# Substitutions at the interface of a nanobody with a DUF427 protein

The target was a DUF427 domain-containing protein from Actinomycetes, of which the sequence used may represent a single domain. The site consisted mostly of loops, with a few residues from strands.

Target sequence: MDALRSHRHVRIELDDVLLAETECPVLLFETGLPTRYYIDRTDIDFSHLKPSPTQTICPYKGITSGYWSVEIGERLHPDLAWTYRHPTISVVEIAGMVAFYNEKLDIYVDQALLSRPSTHFG

Starting nanobody (VHH): QVQLQESGGGSVQPGGSLTLSCAASGYTFSDYNDGWFRQAPGKENEGVAAISSDGSAMTYADSVKGRFTISRDNAKDTVYLRMNSLKPEDTAIYYCASQKGGGDGEGGKLYWGQGTQVTVSS

The two are predicted to dock like this:
């Protein structure tokens, strides 16, 4: 599991609505998982993000300290973003940053739209 | 039917110790990650500690690191939280929670226990 501070341009959209855009993402590489793009909160449009009481457990990154759903118009897309305020020391670089599920929204890296991955849970 | 039952709570003086237990039933416990959460009166739920399904990885909130130890016994379908050097700010209802899968904050459902009260006062 490796975290990389990057200068790649990352833009995150859902239903053609811009949610986040940055030139300083942290890329998290984990075996068997898609690359996650952690974005500084200052680069996120929180007007579409609704706080959620959801918490999840990752034995290697820690316990999430926040989740957000995305609301666009009258449609609510549940639990699409998360944060670790206190991640494990091995990934301290992501502390307080926000990541979005690649599987459920559009992520552009250097203007190229990423293919949506499948994840294997349960 | 999935059930999680916490026990071992009580009242102690500052500096004291308690060990909480969480007995699981109705599912294959060894496939699940487990965690402890706590809620003090008038405060948000706070993640305290988490352990992987095989017990090989553990995480702790900074506020309890060095004082609390999470462990599990898959033969007894039980997770433990050993709490040493207890402080008044540790006073809360403690909840056990269980989640299948170990991804990225991937949106698995947490199963919750009913809670056990821990009170630290002189």
């Amino acid at each position: 599991m490796d975290a990389l501070r990057s200068h790649r341009h990352v833009r995150i959209e859902l239903d053609d609505v811009l949610l986040a855009e940055t030139e300083c993402p942290v890329l998290l590489f984990e075996t068997g998982l898609p690359t996650r793009y952690y974005i500084d909160r200052t680069d996120i449009d929180f007007s579409h993000l609704k706080p959620s009481p959801t918490q999840t457990i990752c034995p290697y990154k820690g316990i999430t300290s926040g989740y957000w759903s995305v609301e666009i118009g009258e449609r609510l897309h549940p639990d699409l973003a998360w944060t670790y305020r206190h991640p494990t020391i091995s990934v301290v670089e992501i502390a307080g940053m926000v990541a979005f599920y690649n599987e459920k929204l559009d992520i552009y890296v250097d203007q190229a739209l990423l293919s949506r991955p499948s994840t294997h849970f349960g | 039917q999935v059930q999680l039952q916490e026990s071992g709570g009580g009242s102690v003086q500052p500096g004291g110790s308690l060990t909480l237990s969480c007995a699981a039933s109705g599912y294959t416990f060894s496939d699940y990650n487990d965690g402890w959460f706590r809620q003090a009166p008038g405060k948000e739920n706070e993640g305290v500690a988490a352990i992987s399904s095989d017990g090989s990885a553990m995480t702790y909130a900074d506020s309890v690191k060095g004082r609390f130890t999470i462990s599990r016994d898959n033969a007894k379908d039980t997770v433990y939280l050993r709490m040493n050097s207890l402080k008044p700010e540790d006073t809360a209802i403690y909840y056990c929670a269980s989640q299948k899968g170990g991804g990225d904050g991937e949106g698995g459902k947490l199963y919750w226990g009913q809670g056990t009260q821990v009170t630290v006062s002189s």

Structures were computed and each substitution's effect was judged from the predicted interface; nothing was measured. Numbering is sequential along each chain and follows no antibody scheme. Residues belong to the nanobody unless marked as the target's.

In the starting model, N33, F37, A50, S52, A57, T59, Q99 and L110 surrounded the target loop from Q55 to I63. In CDR3, D104 and E106 formed salt bridges with target R36, while the backbone of G105 to G107 hydrogen-bonded to target Y101. Each mutant was made from, and compared with, the working design, meaning the best sequence up to that point.

## CDR2 and the glycine-rich CDR3

The combination of S52R, A57M and G105H was predicted to be harmful. S52 and A57 had rested on target P59, and the G105 backbone had hydrogen-bonded to target Y67, Y84 and Y101. Larger side chains may have crowded these spots, but the mutant could not be placed reliably.

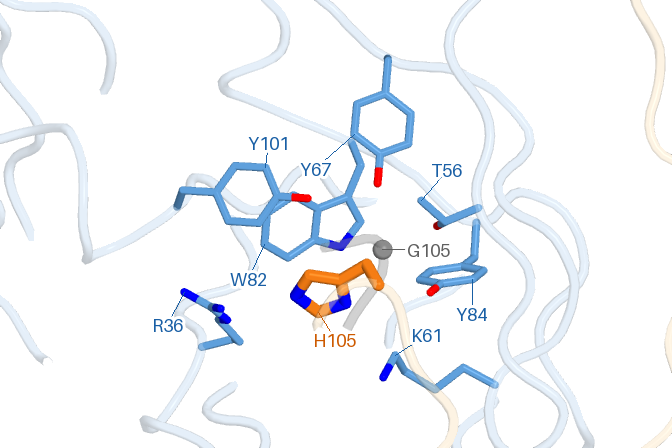
G105H near target Y67, Y84 and Y101, with the old side chain in gray, the new one in orange and target residues in blue. Here and below, any dashes link polar atoms that lie close in one sampled model; only those that persist from model to model count as bonds in the text.

G103A with E106R left predicted affinity about the same, and neither was kept. A103, like the glycine, only grazed the target. R106 gave up the salt bridge to target R36 and the packing on target Y101 and F121, and CDR3 lost its backbone bonds to that tyrosine. These contacts therefore seemed dispensable.

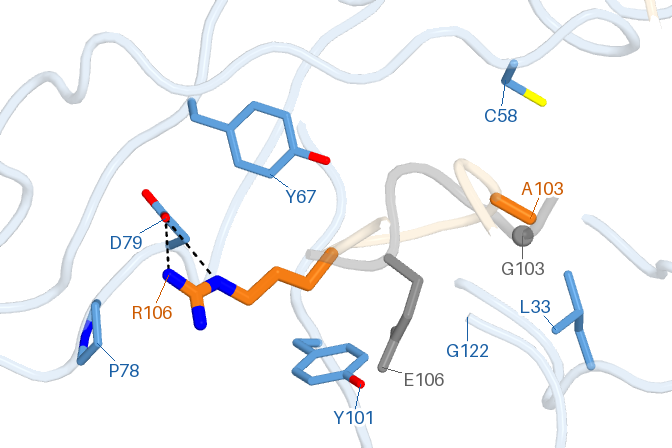
E106R and G103A with target L33, C58, Y67 and Y101.

With T59Q and G108T, the modelled interface deteriorated. T59 had lain against target P59 and G62, whereas G108 had only skimmed target T56. No dependable pose emerged to show which substitution was responsible.

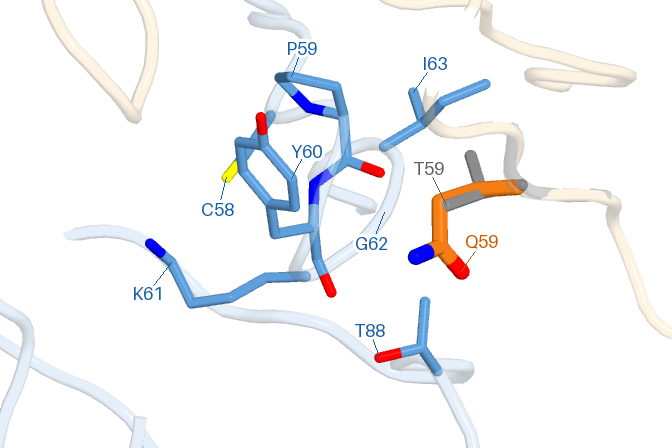
T59Q, laid onto the earlier design's pose, beside target P59, G62 and I63.

A57T and L110F together lowered predicted affinity. A57 had contacted target P59 and Y60, and L110 target Q55 and I57. Branching or a rigid ring may have fitted poorly, although the mutant's position was too uncertain to tell.

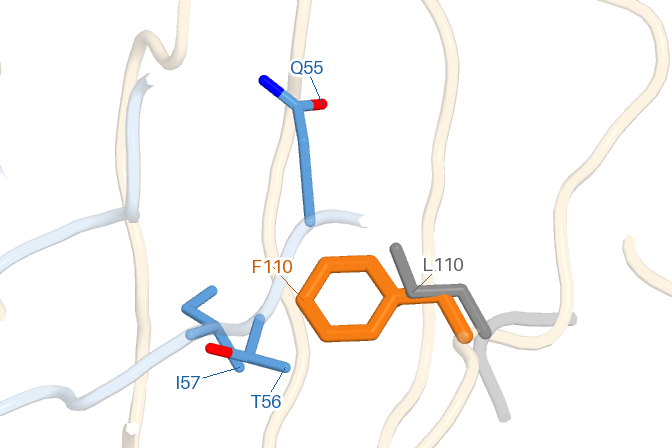
L110F with target Q55, T56 and I57.

For S52P, T59S and G102N, the modelled interaction became weaker, and no trustworthy complex was obtained. S52 and T59 had both touched target P59, with G102 at the edge of target C58. Proline restricts the backbone and serine lacks threonine's methyl group, so CDR2 packing may have suffered.

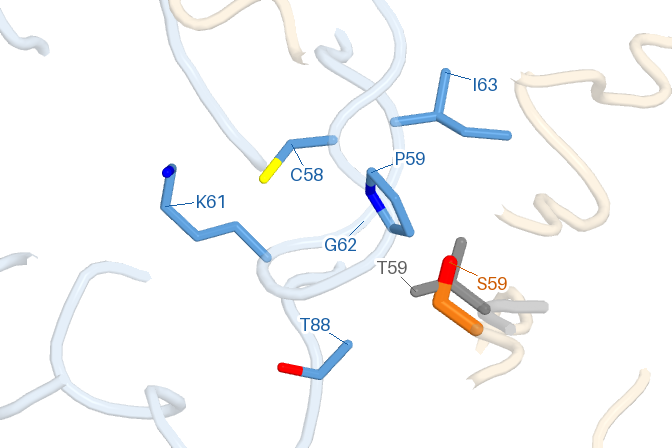
T59S beside target P59, G62 and T88.

S52K with G107L was predicted to be harmful. A long cation replaced the small serine against target P59, and leucine replaced a flexible glycine whose backbone had bonded to target Y101. Either could have disturbed the fit, but the new contacts were unresolved.

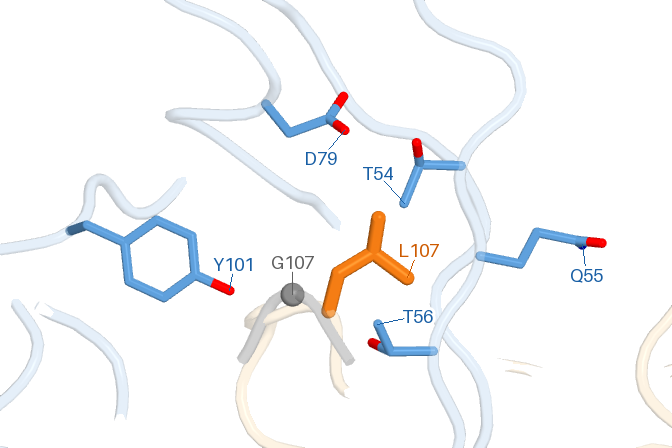
G107L near target Q55, T56 and Y101.

S52E and E106V gave lower predicted affinity and no reliable pose. Valine could not keep the salt bridge to target R36, though losing it had been tolerated with E106R. Suspicion thus fell on replacing S52 against target P59, but that position was never changed alone.

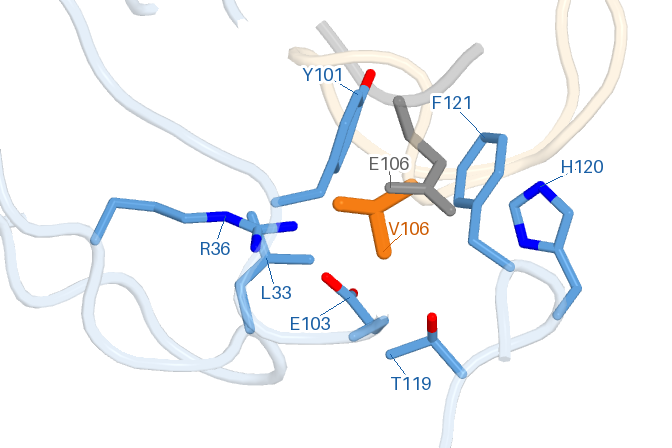
E106V among target R36, Y101, E103 and F121.

## The acidic residues of CDR3

A50I with E106F was predicted to be harmless but brought no gain, and was not retained. I50 reached beyond target I63 to target I57, P59 and G62. F106 traded the salt bridge for broader packing that included target L33, P34 and T119. Hydrogen bonds were both gained and lost elsewhere, so the effects may have cancelled.

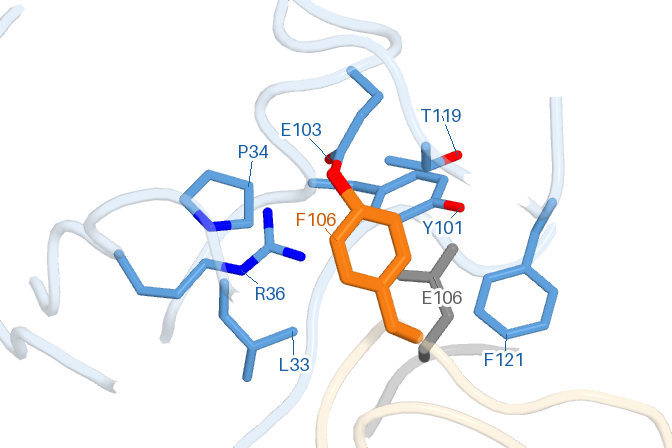
E106F among target L33, P34, R36, Y101 and F121.

After D104R and E106D, the modelled interaction was about as strong as before, and the starting sequence remained the working design. R104 packed against and hydrogen-bonded to target Y60, while the shorter D106 made only glancing contacts. Neither paired with target R36, again suggesting that those salt bridges were not essential.

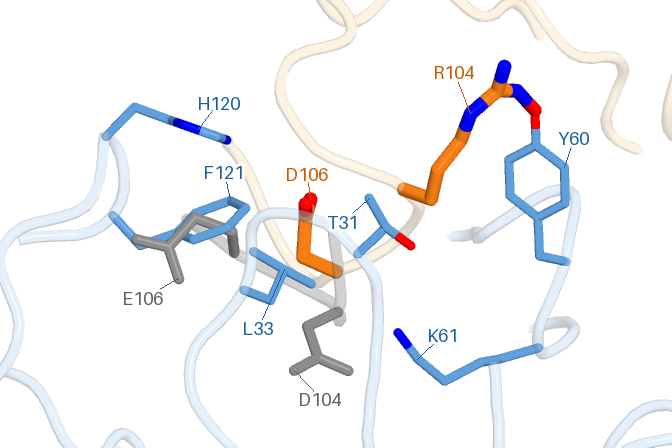
D104R and E106D near target L33, Y60 and K61, with the old binder laid onto the new pose.

## The surface around target P59

N33Y, I51L and G107H improved the modelled interface, and all three entered the working design. Where N33 had met only target P59, Y33 also covered target I57 and Y60, a nonpolar patch suited to an aromatic ring. L51 hardly reached the target, and H107 lost the glycine's backbone bond to target Y101 without finding a stable partner. Framework N45 gained a hydrogen bond to target Q55. Y33 was the likeliest contributor, although it was not tested alone.

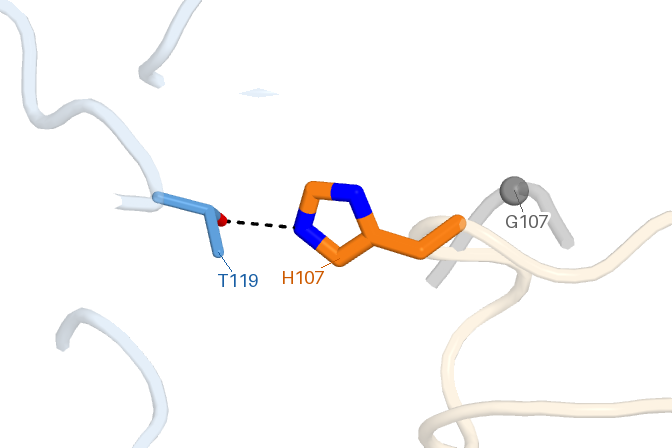
G107H and target T119, with the old binder laid onto the new pose.

T59Y with D104L was predicted to be helpful, and both were carried forward. Y59 kept the contact with target G62, added packing on target I63 and T88, and hydrogen-bonded to the backbone of target H86. D104 had by now retained only a faint contact with target Y101, whereas L104 lay against target F121. Both the tyrosine's reach and the replacement of a charge by a nonpolar group were plausible gains.

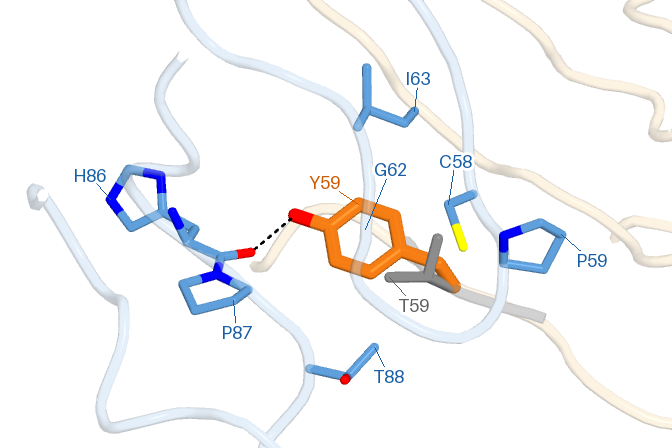
T59Y with target G62, I63, H86 and T88.

L51F, D54N and A57M weakened the modelled interaction and were discarded. Positions 51 and 54 stayed peripheral. M57 held target Y60 but not target P59; A50 also lost that proline, and N45 lost its bond to target Q55. The longer methionine may have shifted CDR2.

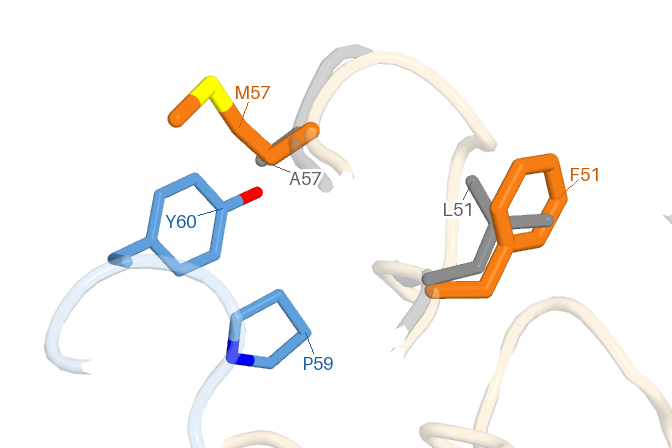
A57M and L51F beside target P59 and Y60.

With Y33I and H107F, predicted affinity was lower. I33 retained target I57 and P59 but lost target C58 and Y60, and packing by A50 and S52 diminished. H107 had by then settled against target Y101 and F121, and F107 added target L33 and E103. Loss of the broad ring at position 33 probably outweighed any benefit there.

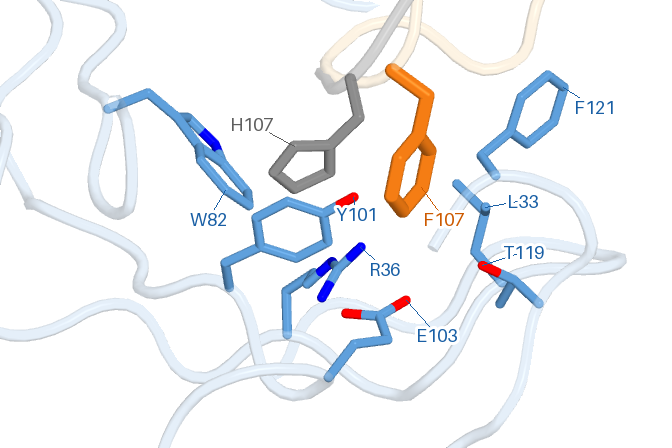
H107F among target L33, Y101, E103 and F121.

Y33W, A57I and M58L made the modelled interface deteriorate sharply, leaving no credible pose. Y33 and A57 had shared target P59 and Y60, while M58 was marginal. Enlarging both contact residues may have overfilled that space.

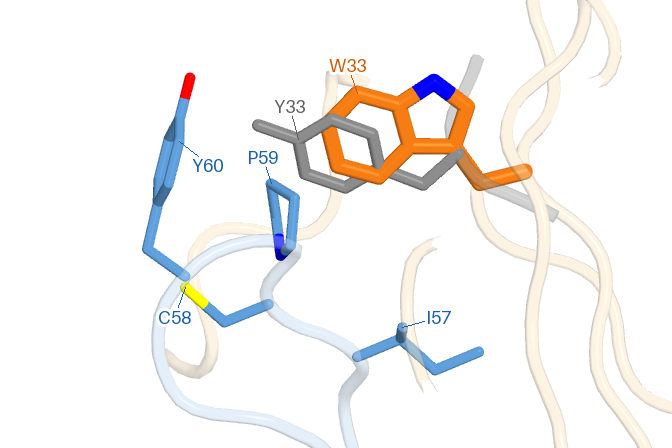
Y33W with target I57, C58, P59 and Y60.

The set A50R, G103E and L104K was predicted to be very harmful. A50 had sat against target P59 and I63, L104 against target F121, and G103 loosely near target L33. Burying charges on such nonpolar surfaces is costly, a likely explanation that could not be checked without a reliable complex.

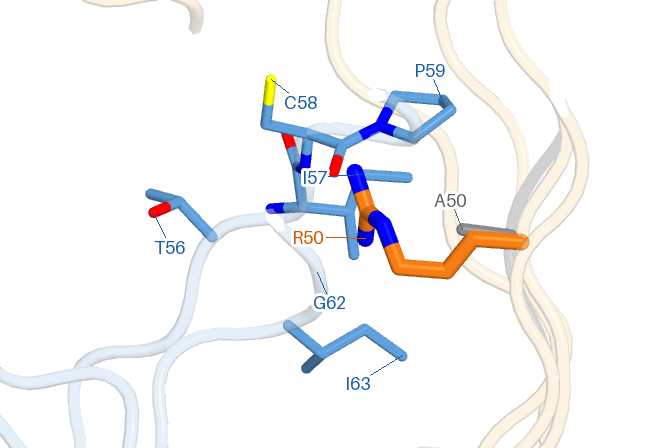
A50R, laid onto the earlier design's pose, near target I57, P59 and I63.

## CDR3 and the margins of the interface

D34E with E106H left the modelled interaction essentially unchanged and was not adopted. Position 34 stayed at the fringe of target I57. In the working design, E106 had moved to form a salt bridge with target K61 and to lie on target W82 and Y84. H106 kept these partners, with a hydrogen bond replacing the salt bridge, so a negative charge appeared unnecessary.

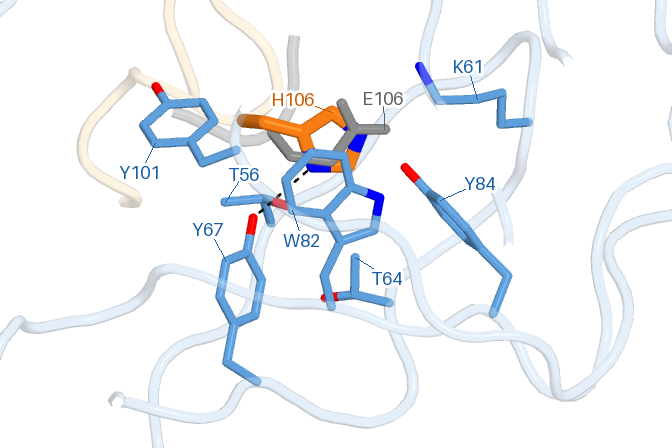
E106H among target K61, Y67, W82 and Y84.

L51I and G105S raised predicted affinity, and both joined the working design. L51I restored the original isoleucine, which remained at the edge of target P59. G105 had only brushed target L33, whereas S105 rested on target C58. E106 no longer lay near the like-charged target E30, although A57 lost target P59. Serine may have steadied CDR3, but its effect was not separated from the reversion.

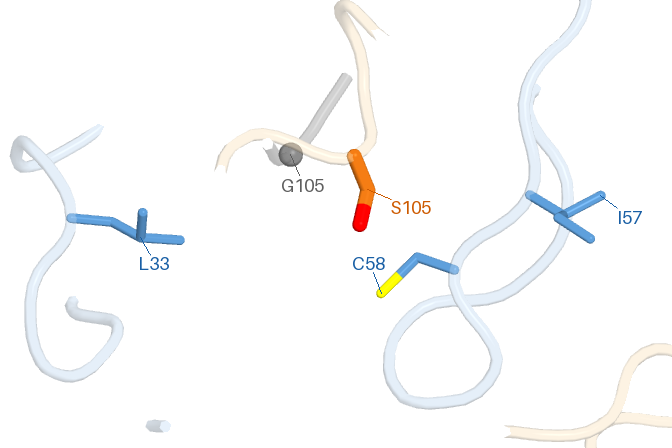
G105S with target L33, I57 and C58.

D34M and G101S were predicted to be harmless, with no advantage, and were not kept. M34 scarcely reached target I57, as before, and position 101 still had no persistent contact, consistent with both lying outside the main interface.

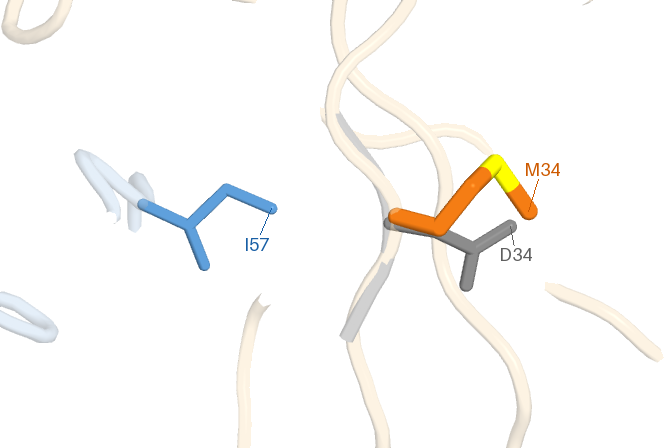
D34M beside target I57.

## The assembled interface

The best design carried N33Y, T59Y, D104L, G105S and G107H. Its interface was modelled with confidence, and its predicted affinity was far higher than that of the starting nanobody.

Final sequence: QVQLQESGGGSVQPGGSLTLSCAASGYTFSDYYDGWFRQAPGKENEGVAAISSDGSAMYYADSVKGRFTISRDNAKDTVYLRMNSLKPEDTAIYYCASQKGGGLSEHGKLYWGQGTQVTVSS

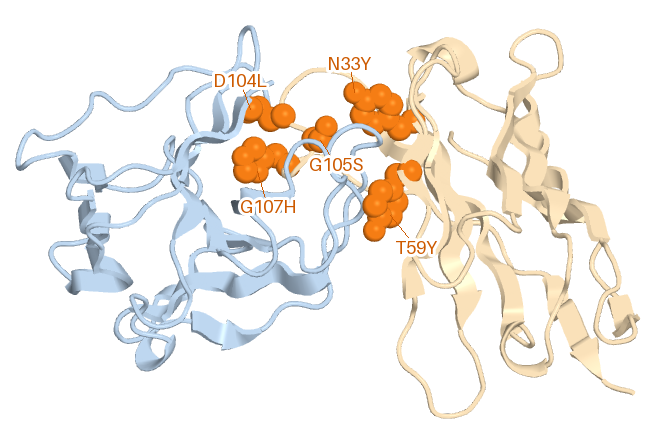
The whole final complex, with the target in pale blue, the binder in pale orange and side chains that differ from the start as orange spheres.

The predictions favored a binder that enclosed the target loop from Q55 to I63. Tyrosine at position 33 covered target I57 to Y60, and tyrosine at 59 linked target G62 and I63 with target H86 and T88. F37, N45, Q99 and L110 held the start of the loop, while small residues at 50, 52 and 57 fitted around target P59 and Y60, though isoleucine was tolerated at 50. In CDR3, the favored arrangement placed nonpolar L104 on target L33 and F121, small S105 on target C58, and the H107 ring among target W82, Y101 and F121. Position 106 was permissive, with either glutamate or histidine engaging target K61 and Y84.

The predictions disfavored mutants that replaced S52, enlarged A57, exchanged Y33 for isoleucine or tryptophan, or put charges on the nonpolar contacts of A50 and L104. Because substitutions were always made in groups, these preferences for individual positions remained inferences.